How does an antibody grip a surface that is greasy and charged at once? The site on this target, an SRPBCC family protein, is mostly helical and mixes leucines and aromatic rings with arginines and glutamates.

Target sequence: MTPPAGDGRSPAPIDRPVLEFLQTRLQATAQVARATITDASGHLELRVILAPSYYPEPVEEVTLTVRWYTNDDFKIQYQEVHPDHAWECRWDRHPNSHNTRDHFHPPSTAPTLGEDESWPSDHRDVLRLVLNAVEERITKL

Starting antibody Fv: VH: QITLKESGPTLVKPTQTLTLTCTFSGFPLRGFFEWISWIRQPPGKALEWLALIWPRGDTANNPSLKSRLTVTKDTSKNQVVLTMTNMDPVDTATYYCARGELFEELDYWGQGTLVTVSS VL: DIQMTQSPSSLSTSVGDRVTITCRASQGVLYVLAWYQQKPGKAPKLLIYETSSLQSGVASRFSGSGSGTDFTFTISSLQPEDVATYFCQQGKSNPVTFGQGTKLEIK

All structures and outcomes here are computed predictions about the interface, not measurements. Numbering runs sequentially along each chain. Antibody residues are marked heavy or light, and unmarked residues belong to the target.

## Variant 1: A charge reversal

What does heavy F32->Y + heavy E101->R + light Y31->F do? Heavy F32 contacts Q31, Y54 and V134, heavy E101 forms a salt bridge with R128, and light Y31 grazes F21.

Result: The predicted effect is negative, and no reliable binding pose emerges. An arginine facing R128 may be repelled, though that replacement is not tested alone.

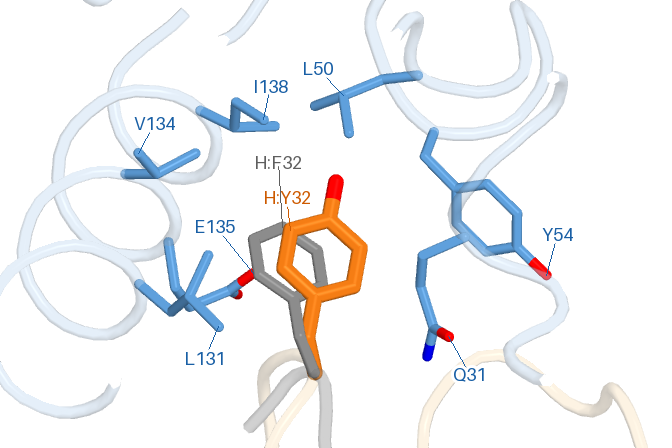
Heavy F32->Y near Q31, Y54 and V134, with the old side chain gray, the new one orange and target residues blue. These views use one predicted model apiece and draw its polar contacts as dashes; the description keeps to bonds found in a majority of the models.

## Variant 2: Lysine and a ring

How does heavy D58->K + heavy L102->F fare? Heavy D58 rests against A30, while heavy L102 touches R25 and makes a backbone hydrogen bond to it.

Result: This variant is predicted to bind worse. Its placement is uncertain, so crowding by the new ring is only a guess.

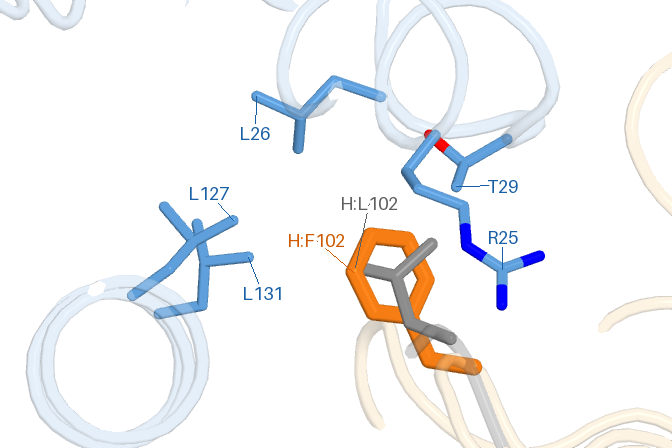
Heavy L102->F beside R25, L26 and L131.

## Variant 3: Two aromatics

What follows from heavy F33->W + light K92->Y? Heavy F33, in CDR-H1, lies against L26, T29 and L131, and light K92 meets T24.

Result: The predicted effect is positive, making this the baseline. The tryptophan contacts L26, Q31, V32 and L131 and hydrogen-bonds to the L131 backbone, while the tyrosine keeps T24. The indole NH, which phenylalanine lacks, may help, but either replacement could be responsible.

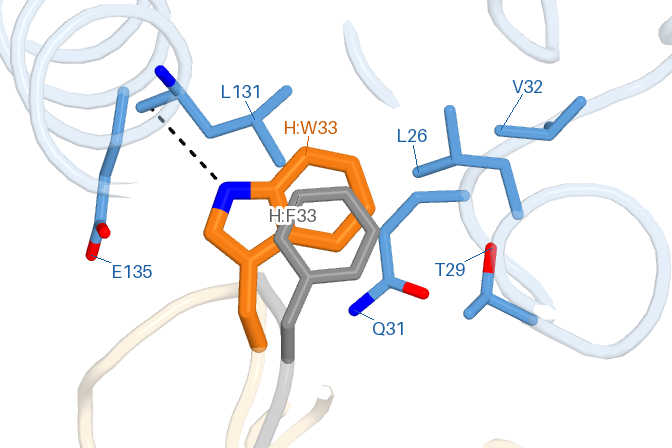
Heavy F33->W among L26, Q31, V32 and L131.

## Variant 4: Smaller side chains

What about heavy F32->G + heavy W33->H + heavy L102->A? Heavy F32 now touches Q31, Y54, E135 and I138, heavy W33 covers the patch around L26 and L131, and heavy L102 meets R25.

Result: Predicted binding is far worse, with no dependable pose. Shrinking all three probably removes too much nonpolar surface.

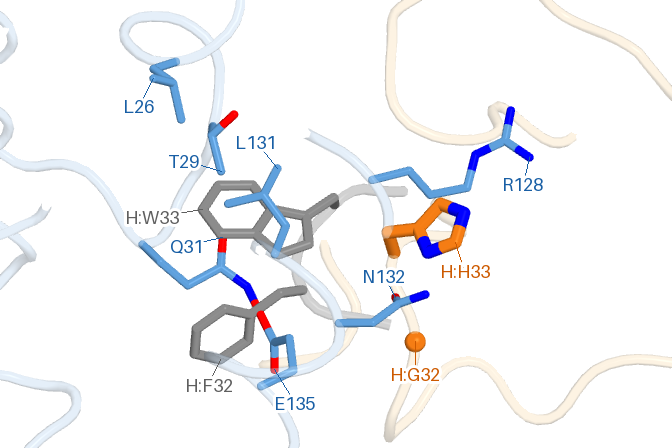
Heavy W33->H + heavy F32->G near L26, Q31 and L131.

## Variant 5: Polar groups for rings

How does the site respond to heavy F32->S + heavy W33->D + heavy W54->N? The first two contact residues including Q31, Y54 and L131, while heavy W54 leans on T29 and A30.

Result: The predicted effect is strongly negative, and the antibody cannot be placed reliably. Small polar groups likely cover this patch poorly, especially a carboxylate beside leucines.

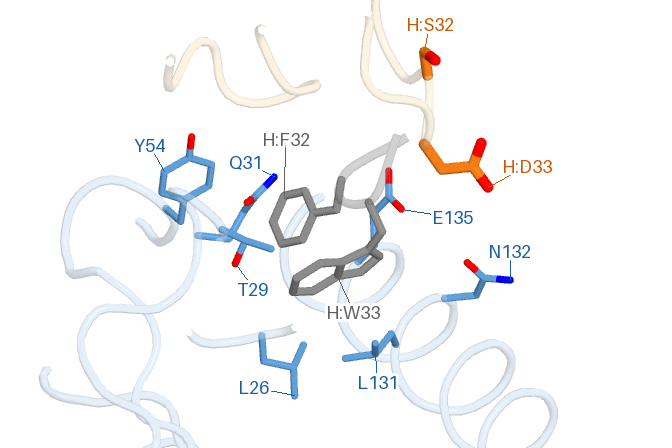
Heavy W33->D + heavy F32->S, overlaid on the baseline pose near L26, Y54 and L131.

## Variant 6: A glycine in CDR-H1

What does heavy G31->N do alone? The glycine only brushes E135.

Result: It is predicted to bind better and joins the baseline. The asparagine merely skims N132 and E135, so its own contacts do not explain the gain. The cause may be indirect: heavy R56 gains a salt bridge to E135, and heavy F32 trades its backbone hydrogen bonds and E135 contact for packing against T29 and L131.

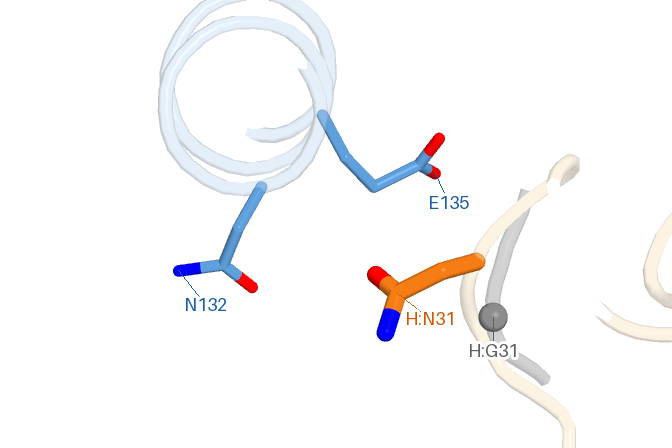
Heavy G31->N beside N132 and E135.

## Variant 7: Three loops at once

Where does heavy W33->F + heavy L102->A + light S53->N lead? Heavy W33 touches L131, heavy L102 holds R25, and light S53 hydrogen-bonds to R124.

Result: The variant is predicted to bind much worse and has no trustworthy pose. The starting design docks with phenylalanine at heavy 33, so that reversal alone seems an insufficient explanation.

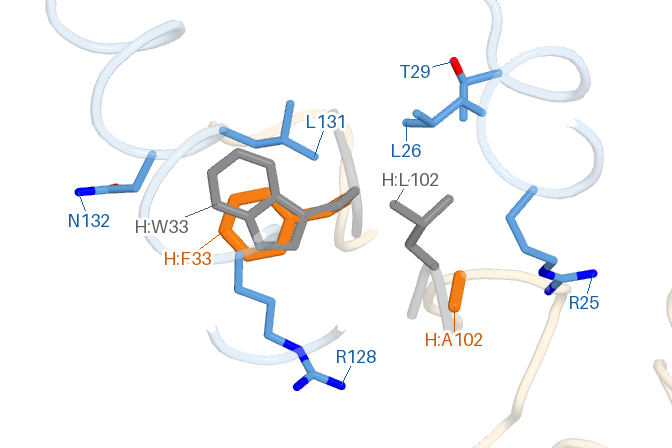
Heavy W33->F + heavy L102->A, overlaid on the baseline pose near R25, L26 and L131.

## Variant 8: Two acids and a leucine

What happens with heavy D58->S + heavy L102->Q + light E50->I? The heavy residues contact A30 and R25 respectively, while light E50 touches F21 and pairs with R124.

Result: A large negative effect is predicted, with the pose unresolved. Losing the R124 salt bridge and making heavy 102 polar are both plausible costs.

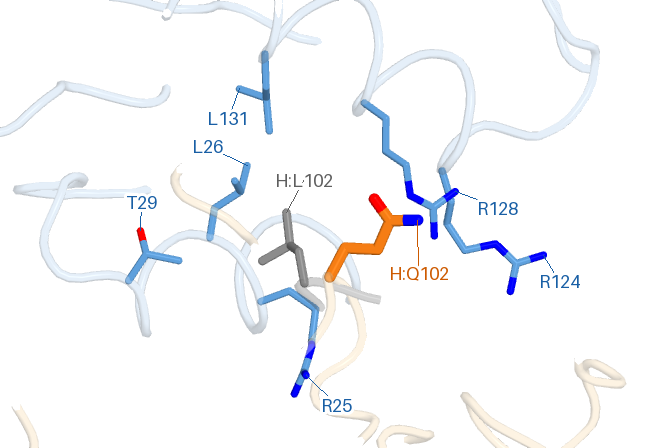
Heavy L102->Q, overlaid on the baseline pose near R25, L26 and L131.

## Variant 9: Trimming and branching

How does heavy F32->A + heavy L102->I + heavy E104->S compare? Heavy F32 contacts T29, Q31, Y54 and L131, heavy L102 meets R25, and heavy E104 forms a salt bridge with R128.

Result: The predicted effect is positive, and all three carry forward. Alanine still touches Q31 and Y54, with a backbone hydrogen bond to Q31, and serine hydrogen-bonds to R128. Isoleucine keeps R25 and adds L26, T29 and L131, perhaps taking over surface that the ring vacates.

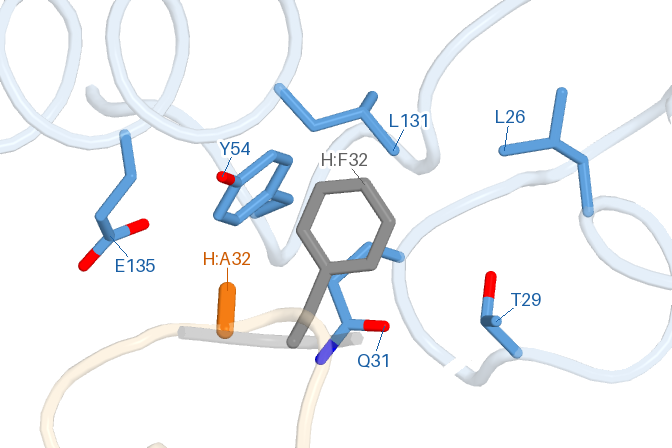
Heavy F32->A near T29, Q31, Y54 and L131.

## Variant 10: Two arginines

What comes of heavy R30->W + heavy R56->G? Heavy R30 scarcely reaches E135, and heavy R56 lies against Y54.

Result: Modelled binding is far worse, without a credible pose. Removing both positive charges near E135 may weaken electrostatic attraction, and glycine offers Y54 no side chain.

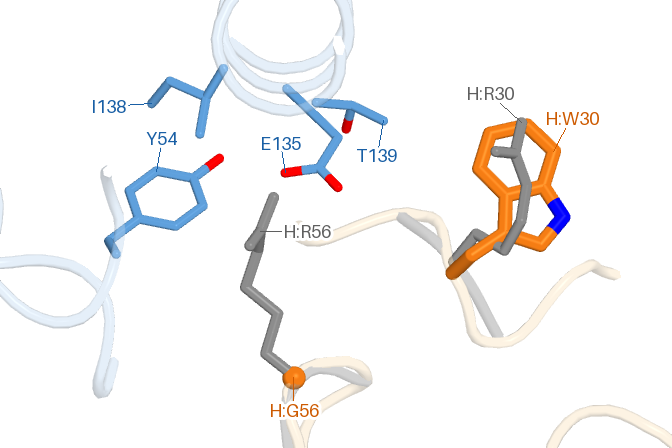
Heavy R56->G + heavy R30->W, overlaid on the baseline pose near Y54 and E135.

## Variant 11: Framework and CDR-L3

What is the effect of light Y49->R + light G91->N? Light Y49, a framework residue, grazes R124, and light G91 makes a backbone hydrogen bond to R25.

Result: The predicted effect is roughly neutral, so the baseline stays. The new arginine sits near the like charges of R124 and R128, and the asparagine only brushes R25. A new backbone hydrogen bond between heavy F103 and R128 may offset these costs.

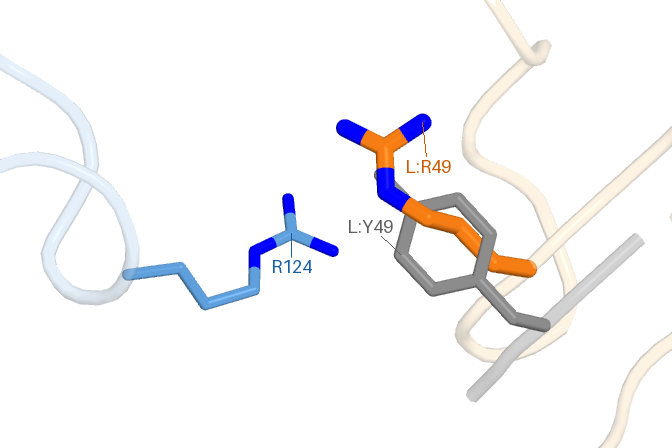
Light Y49->R beside R124.

## Variant 12: Larger side chains

How does heavy R56->Y + heavy E101->R + heavy F103->W turn out? Heavy R56 touches Y54, and heavy E101 pairs with R128. Heavy F103 nestles among F21, L22, R25, R124, L127, R128 and L131.

Result: It is predicted to bind far worse, and no pose is convincing. As in variant 1, repulsion from R128 is a suspect, and tryptophan may also overfill the pocket.

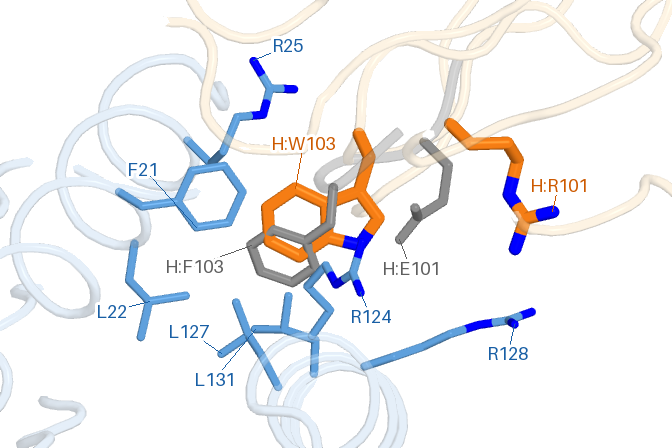
Heavy F103->W + heavy E101->R near F21, L127 and R128.

## Variant 13: Tyrosine, aspartate and asparagine

What does heavy W35->Y + heavy E101->D + light V32->N bring? Heavy W35 skims R25, heavy E101 lies along R128 in a salt bridge, and light V32 rests on R25.

Result: Better binding is predicted, and this becomes the baseline. Aspartate preserves the salt bridge, asparagine contacts F21, and tyrosine makes no consistent contact. Heavy N31 and heavy W33 gain contacts with N132, while heavy A32 loses its packing on Q31 and Y54. The benefit may come from CDR-H1 resettling, though no single replacement can be credited.

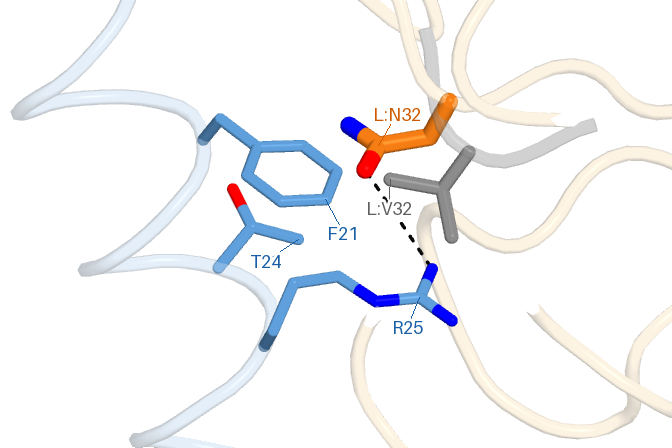
Light V32->N near F21, T24 and R25.

## Variant 14: Around R25 and R124

What changes with heavy E105->Y + light N32->H + light S53->R? Heavy E105 forms a salt bridge with R25, light N32 touches F21, and light S53 hydrogen-bonds to R124.

Result: The predicted effect is strongly negative. Histidine adds a hydrogen bond to T24, but tyrosine hardly reaches R25. The new arginine sits close to R124, which loses its salt bridge to light E50. The broken charge pairs probably outweigh the added contacts.

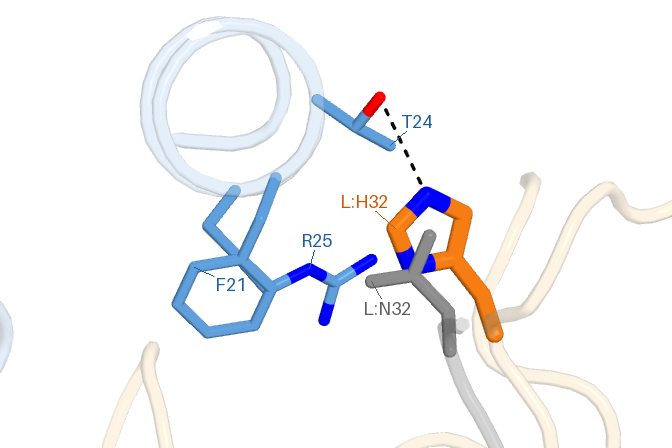
Light N32->H near F21, T24 and R25.

## Variant 15: Polarity in CDR-H3

What results from heavy I102->E + heavy F103->Y + light Y31->F? Heavy I102 contacts R25 and T29, heavy F103 fills its pocket around L22 and L127, and light Y31 brushes P17.

Result: Much worse binding is predicted, with no reliable placement. Burying a carboxylate and a hydroxyl near the target's leucines is a likely penalty.

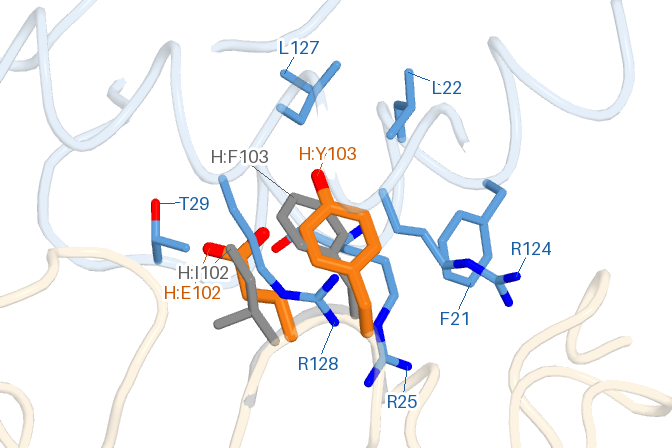
Heavy F103->Y + heavy I102->E, overlaid on the baseline pose near L22, R25 and L127.

## What the predictions favor

The best design is variant 13, which also carries the replacements from variants 3, 6 and 9. It is predicted to bind far better than the start.

Final sequence: VH: QITLKESGPTLVKPTQTLTLTCTFSGFPLRNAWEYISWIRQPPGKALEWLALIWPRGDTANNPSLKSRLTVTKDTSKNQVVLTMTNMDPVDTATYYCARGDIFSELDYWGQGTLVTVSS VL: DIQMTQSPSSLSTSVGDRVTITCRASQGVLYNLAWYQQKPGKAPKLLIYETSSLQSGVASRFSGSGSGTDFTFTISSLQPEDVATYFCQQGYSNPVTFGQGTKLEIK

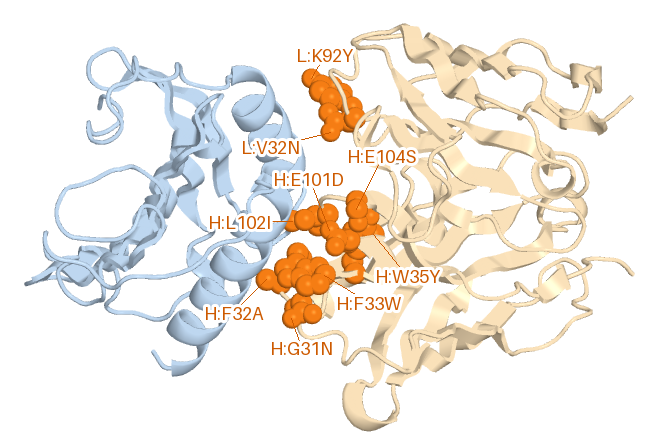
The final complex, with the target pale blue, the antibody pale orange and side chains that differ from the start as orange spheres.

The predictions favor a nonpolar center, with phenylalanine at heavy 103 in the pocket, isoleucine at heavy 102 and tryptophan at heavy 54 over T29 and A30. Around it, acids meet the target's arginines: heavy D101 with R128, heavy E105 with R25 and light E50 with R124. Heavy R56 supplies the opposite pairing with E135. In CDR-H1, heavy N31 and heavy W33 hydrogen-bond to N132, and heavy 32 can be as small as alanine in this setting.

The predictions disfavor removing or reversing those charge pairs, making heavy 102 and 103 polar, and stripping several hydrophobic side chains together. Only heavy G31->N is tested alone, so the other preferences are inferred from combinations.